# Changes to a minibinder against E. coli YciN

The surface of Escherichia coli O157:H7 YciN covered by the binder ran from exposed beta strands, through a loop bearing tyrosine, leucine and proline, onto a helix. The 81-residue minibinder laid its own helix across the strands and its sheet against the loop and helix.

Target sequence: MNKETQPIDRETLLKEANKIIREHEDTLAGIEATGVTQRNGVLVFTGDYFLDEQGLPTAKSTAVFNMFKHLAHVLSEKYHLVD

Starting binder sequence: SSEEEEILEEIVEIAEEYRSILRRPDVEVTEAEGFRVYRFRDPVRGRIDLIMPRPDEPGALMVILRDPDPARRRAAVVFVN

Backbone model:
């Protein structure tokens, strides 16, 4: 049987995403997913990336990048976004 | 919000075009925190950054549509092939 995903609304999906972030909290304090969309079955998350005054990545930006990549991987296997 | 959704959709479209953007002669390149940052201005879409861990094999990249107000800046991490 191929992988099947469950429908989920945006607000509930963000709650699930932020629950996962909390579970990895030891280095990720203050990270929050505040928006999501989907393209070709892959979820795309956004939030504060903690860029410096020049708009360049900081060490915390790296943590956000890796977490949102993880969220996209894990949650795209479980859910598809509906309005 | 529908505005945020429209911005994220535009970010995904830009990410899908990343290879052509990397070839533009007007791109400013810098590095920070192990990422390579490509900064450019598009006549239609405005100010854009592409931020990549591996420019030759990015796997995923961050796209930023840079609003003049930093508090309104929007960014997302997008998987690319």
């Amino acid at each position: 049987m191929n992988k099947e995903t469950q429908p989920i609304d945006r607000e509930t999906l963000l709650k699930e995403a932020n629950k996962i972030i909390r579970e990895h909290e030891d280095t990720l304090a203050g990270i929050e997913a505040t928006g999501v969309t989907q393209r070709n079955g892959v979820l795309v998350f956004t939030g504060d990336y903690f860029l410096d005054e020049q708009g360049l990545p900081t060490a915390k930006s790296t943590a956000v990048f890796n977490m949102f990549k993880h969220l996209a991987h894990v949650l795209s296997e479980k859910y598809h976004l509906v309005d | 919000s529908s505005e945020e959704e429209e911005i994220l959709e535009e970010i995904v479209e830009i990410a899908e075009e990343y290879r052509s953007i990397l070839r533009r002669p007007d791109v400013e390149v810098t590095e920070a925190e192990g990422f390579r940052v490509y900064r450019f201005r598009d006549p239609v879409r405005g100010r854009i950054d592409l931020i990549m861990p591996r420019p030759d094999e990015p796997g995923a990249l961050m796209v930023i549509l840079r609003d003049p107000d930093p508090a309104r800046r929007r960014a997302a991490v997008v998987f690319v092939n």

All structures and outcomes here were computed, and none was checked by experiment. Each mutant was built on and compared with the baseline, the best design up to that point.

## 1. E9D and E16V

E9D with E16V left predicted binding about the same. In the binder's helix, Glu9 had only grazed the target, whereas Asp9 hydrogen-bonded to target Thr37 and Arg39. Val16 lost the salt bridge from Glu16 to that arginine, so gain and loss may have cancelled. Neither change was kept.

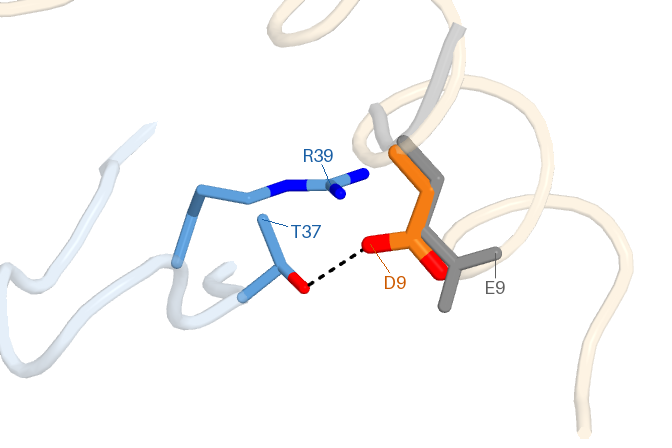
E9D beside target Thr37 and Arg39, with the old side chain gray, the new one orange and target residues blue. Each close-up shows one of several predicted models, with close polar atoms joined by dashes; only those that persist from model to model count as bonds in the text.

## 2. L50A and R66L

The mutant carrying L50A and R66L was predicted to bind more tightly and became the baseline. Binder position 50, in strand 3, had no stable contact before or after. In a binder loop, Leu66 rested against target Tyr49, where Arg66 had found no lasting partner. Leucine plausibly suited the aromatic ring better, though neither change was tested alone.

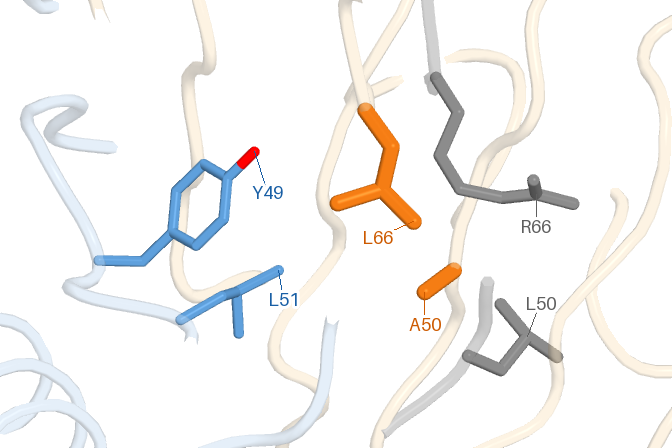
R66L and L50A, with target Tyr49 and Leu51.

## 3. E33G and I64L

E33G and I64L made no appreciable difference to predicted affinity and were dropped. The binder's loop residue Glu33 had touched target Pro57, Thr58 and Thr62; glycine only brushed Thr62. In strand 4, Leu64 covered target Tyr49 and Leu51 as isoleucine had. New contacts, including binder Arg74 with target Thr34, may have offset the losses.

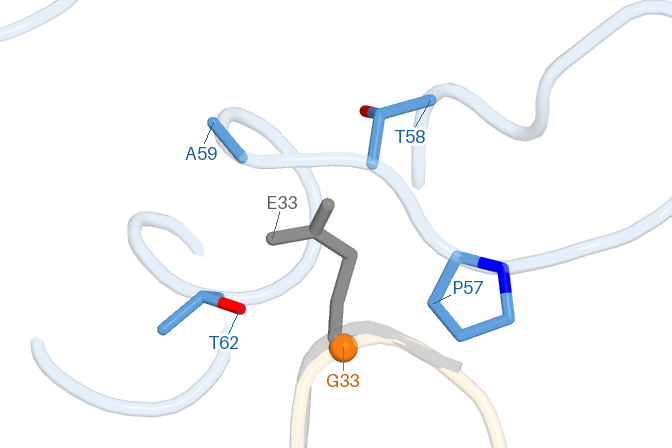
E33G, with target Pro57, Thr58, Ala59 and Thr62.

## 4. A75W and F79E

With A75W and F79E, both in strand 5, modelled binding held level and the baseline stood. Trp75 kept the backbone hydrogen bond to target Thr46 and spread across Asp48, Tyr49 and Leu51. Glu79 gave up the packing of Phe79 against target Val42, Lys69 and Ala72, perhaps cancelling a benefit from tryptophan.

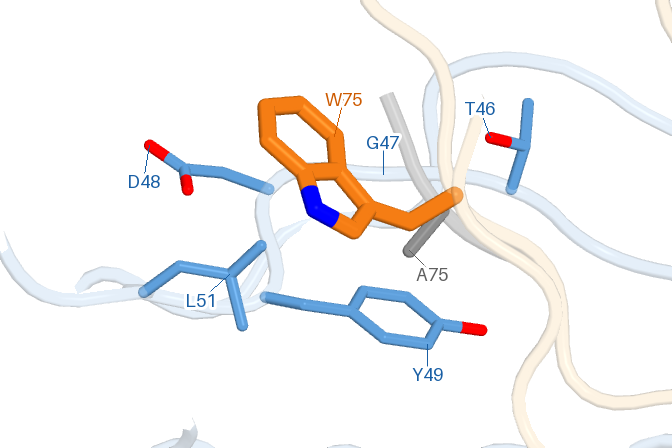
A75W, with target Thr46, Asp48, Tyr49 and Leu51.

## 5. R39D and L66I

R39D plus L66I was predicted to bind much like the baseline and was set aside. The binder's Arg39, in strand 2, had hydrogen-bonded to the backbone of target Gln54; aspartate did not. Ile66 lost hold of target Tyr49. Either both contacts were dispensable, or new ones between binder Glu4 and target Thr34 and Gly35 compensated.

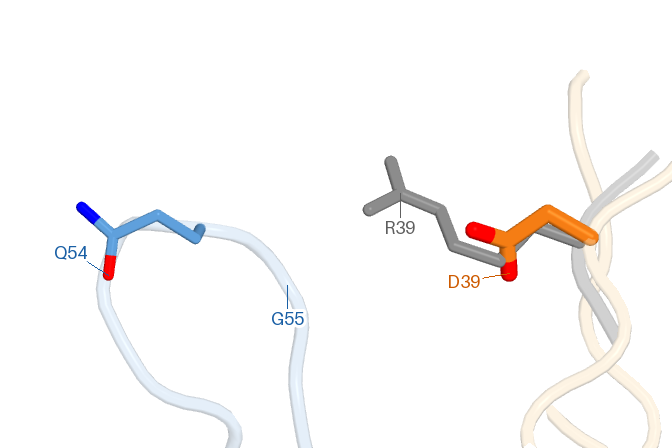
Binder R39D, with target Gln54 and Gly55.

## 6. E5W, R39S and I64L

Combining E5W, R39S and I64L gave a mutant predicted to bind far more weakly, which was discarded. In the binder's helix, Trp5 still lay against target Arg10 and hydrogen-bonded to Thr37, but could not replace the salt bridge from Glu5 to Arg10. Ser39 lost target Gln54, and Leu64 lost target Tyr49. Changes at 39 and 64 had been tolerated earlier, casting suspicion on E5W.

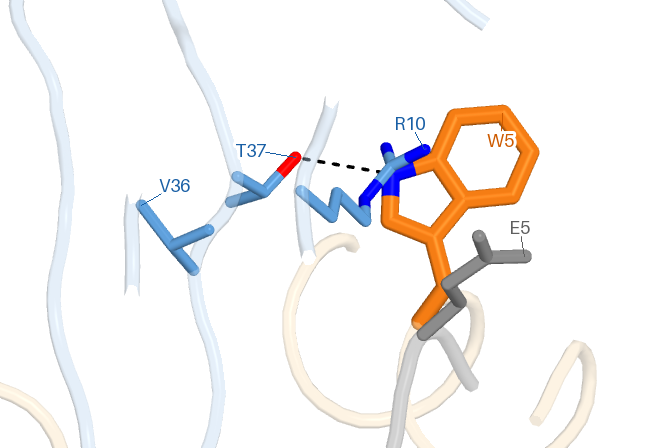
E5W, with target Arg10, Val36 and Thr37.

## 7. E5W and E33Y

E5W paired with E33Y was predicted to bind more weakly, so the baseline remained. Tyr33 preserved the binder loop's contacts and added target Ala59, while Trp5 again lacked the salt bridge to target Arg10. This repeated loss suggested that the charge pair mattered, without isolating it.

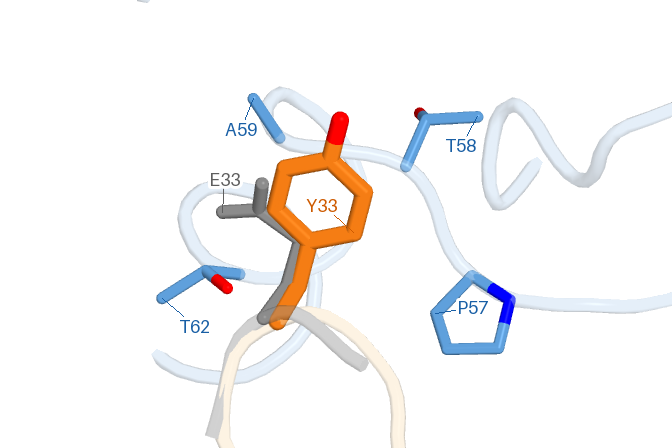
E33Y, with target Pro57, Thr58, Ala59 and Thr62.

## 8. P25Y and L65A

P25Y and L65A tightened predicted binding, and both were carried forward. Binder loop position 25 made no lasting contact either way, and shortening Leu65 in strand 4 removed only a glancing touch on target Tyr49. Local contacts did not explain the gain. It may have been indirect, since binder Glu9 now hydrogen-bonded to target Thr37 and formed a salt bridge with target Arg39.

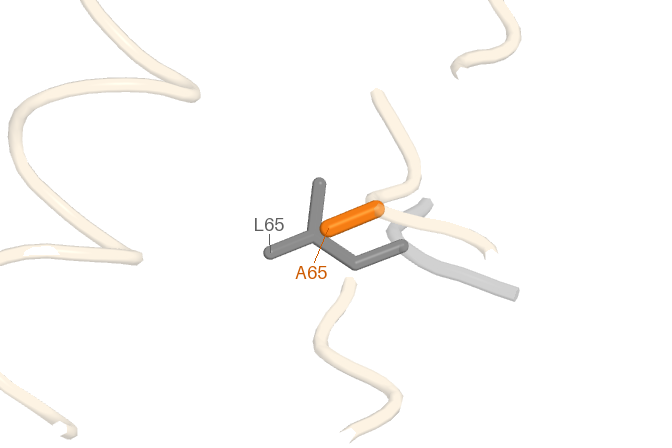
L65A, with no target residue near enough to draw.

## 9. E33Y, M62I and I64M

The E33Y, M62I and I64M mutant was predicted to bind far more weakly and was rejected. In the baseline, Glu33 had met the target loop, while strand 4 residues Met62 and Ile64 had covered target Tyr49, Phe65 and Leu51. The mutant could not be placed reliably on the target, so disruption of this hydrophobic fit was only a possible explanation.

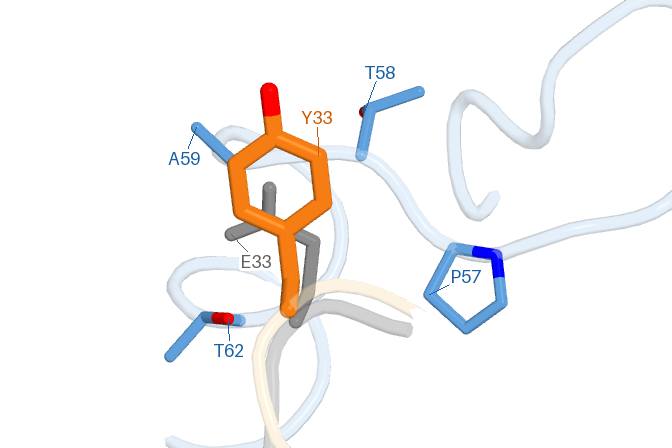
E33Y, shown with target Pro57, Thr58, Ala59 and Thr62.

## 10. E9P and A76D

After E9P and A76D, predicted affinity fell steeply, and neither was retained. Pro9 lost the bonds from Glu9 to target Thr37 and Arg39. Proline may also have distorted the binder's helix, as Glu5 and Leu8 lost contacts too. In strand 5, Asp76 went beyond alanine's light touch to meet target Val44 and hydrogen-bond to Thr46, possibly at the cost of burying a charge.

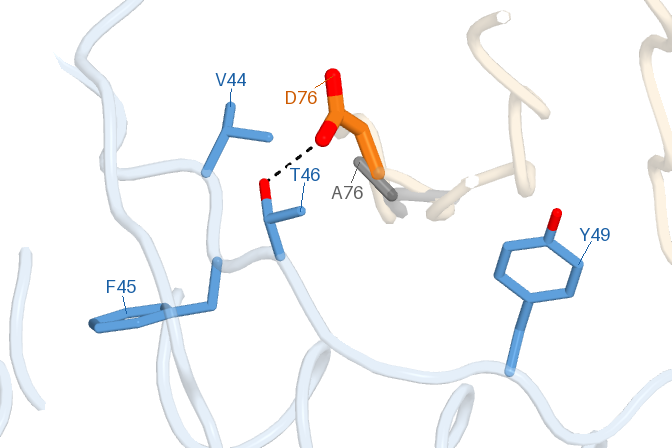
A76D, with target Val44, Phe45, Thr46 and Tyr49.

## 11. E5Q, V12D and A75Q

E5Q, V12D and A75Q together were predicted to bind much more weakly and went no further. Previously, Glu5 had paired with target Arg10, Val12 in the same helix had leaned on target Arg39 and Val44, and Ala75 had met target Thr46 and Tyr49. No dependable bound arrangement emerged. Removing a charge pair and putting aspartate against valine were both plausible costs.

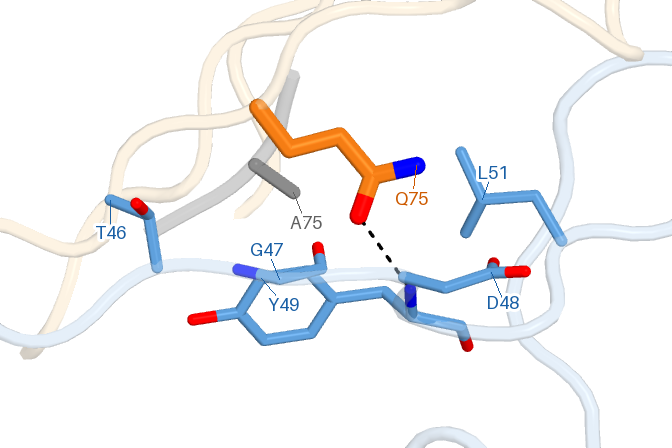
A75Q, with target Thr46, Gly47, Asp48, Tyr49 and Leu51.

## 12. S20D, D26P and A60V

With S20D, D26P and A60V, the design was predicted to bind more tightly and took over as the baseline. Binder positions 20, in the helix, and 26, in a loop, still made no stable target contact. In strand 4, Val60 met target Phe65 and Lys69 as alanine had, but offered more nonpolar surface. Fuller packing or a loop stiffened by proline could have contributed.

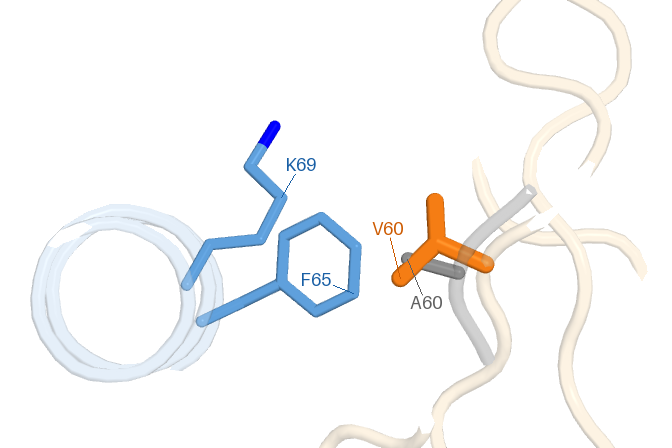
A60V, with target Phe65 and Lys69.

## 13. I48D and I64L

Predicted binding was essentially unchanged by I48D and I64L, which were not adopted. Neither residue at binder position 48, in strand 3, engaged the target. Leu64 took over isoleucine's contact with target Leu51, consistent with their similar size and hydrophobicity.

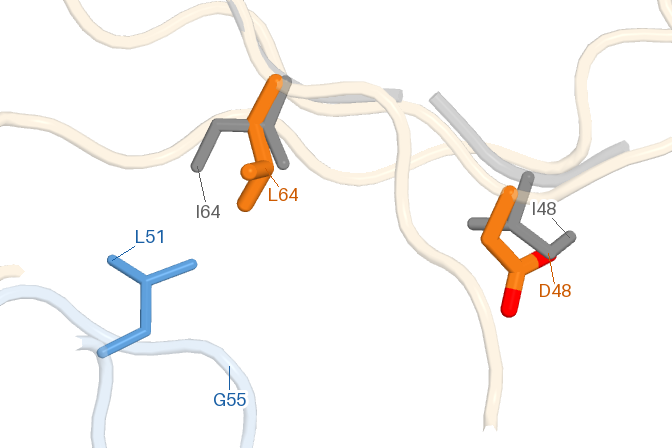
I64L and I48D, with target Leu51 and Gly55.

## 14. S2P and I64L

S2P with I64L roughly matched the baseline in predicted affinity and did not replace it. Position 2, near the binder's amino terminus, had no steady partner in either form. Leu64 reached target Gly55 as well as Leu51, to no evident advantage.

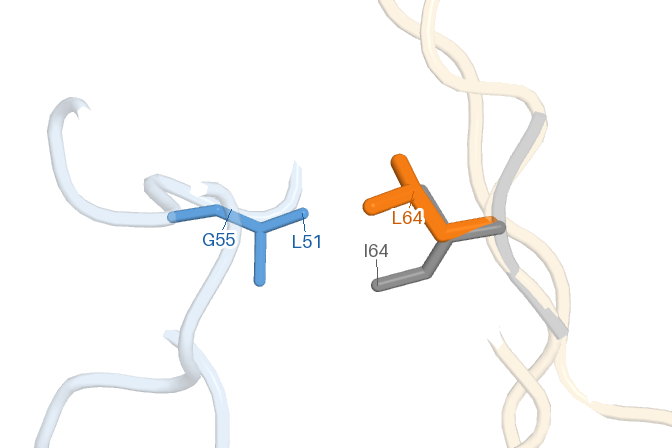
I64L, with target Leu51 and Gly55.

## 15. E16W, R74S and A76I

E16W, R74S and A76I sharply weakened predicted binding and were discarded. Trp16 lay against target Arg39 and Asn40 without glutamate's salt bridge, although mutant 1 had tolerated losing that bridge. In strand 5, Ser74 lost a faint contact with target Thr46, and Ile76 only skimmed the target, like alanine. Added bulk may have shifted the binder's helix, where Glu4 and Leu8 lost contacts.

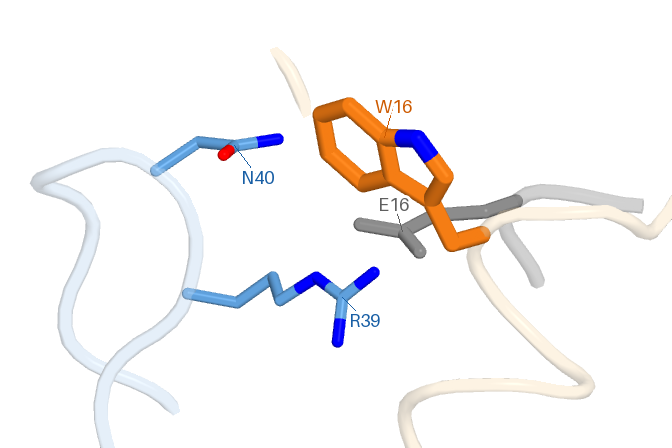
E16W, with target Arg39 and Asn40.

## 16. D49F and I64L

The D49F and I64L mutant was expected to bind about as tightly as the baseline, which stayed. The binder's Phe49, in strand 3, found no stable target contact, like the aspartate before it. Leu64 again added target Gly55 to Leu51 without apparent benefit.

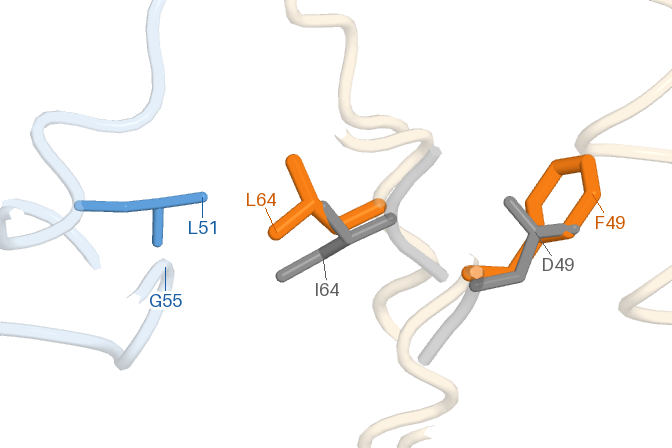
I64L and D49F, with target Leu51 and Gly55.

## 17. V37L, M52V and M62W

V37L, M52V and M62W left computed affinity about level and were not kept. Across the binder's sheet, position 37 moved from target Leu56 to Pro57, position 52 lost Pro57, and Trp62 added target Ser61 to methionine's partners Tyr49, Pro57 and Phe65. Hydrophobic packing seemed to have been merely redistributed.

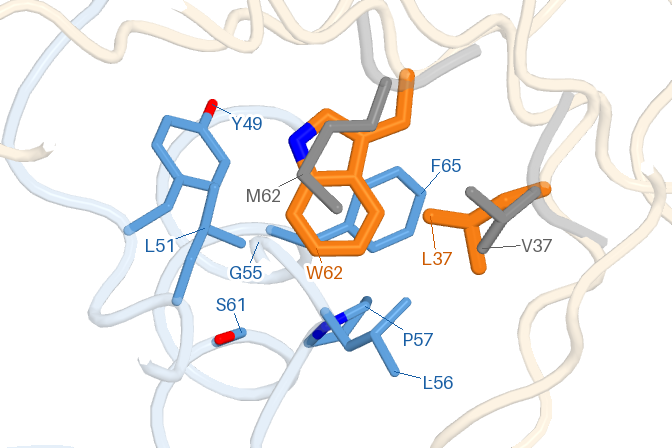
M62W and V37L, with target Tyr49, Leu56, Pro57, Ser61 and Phe65.

## The best design and what YciN wants

Mutant 12 was the best overall, carrying L50A, R66L, P25Y, L65A, S20D, D26P and A60V. It was predicted to bind far more tightly than the start, with a confidently modelled interface.

Final binder sequence: SSEEEEILEEIVEIAEEYRDILRRYPVEVTEAEGFRVYRFRDPVRGRIDAIMPRPDEPGVLMVIALDPDPARRRAAVVFVN

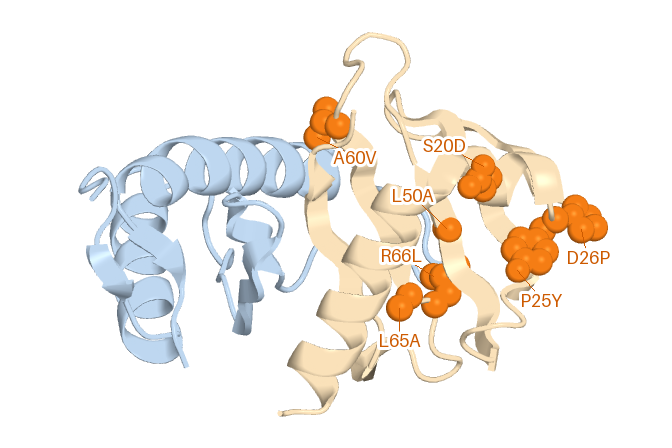
The final complex, with the target pale blue, the binder pale orange and side chains that differ from the start as orange spheres.

On the binder's helix, the predictions favored acidic residues around a nonpolar center. Glu5 paired with target Arg10, and Glu9 and Glu16 with target Arg39, while Leu8 and Val12 covered target Val36, Thr46 and Val44.

On the binder's sheet, they favored hydrophobic side chains. Phe35, Val37, Met52, Val60, Met62 and Ile64 covered the target patch of Tyr49, Leu51, Leu56, Pro57 and Phe65, and binder positions 75 and 77 made backbone hydrogen bonds to target Thr46 and Tyr49. The gains came from grouped changes at the margins of this interface or away from it, and extra contacts often brought no predicted benefit.

The predictions disfavored combinations that removed the binder's charge at 5, put proline at 9 or aspartate at 12, enlarged Ala76, or joined Ile62 and Met64 with Tyr33. Because none of these changes was tested alone, each remained a suspect rather than an established cause.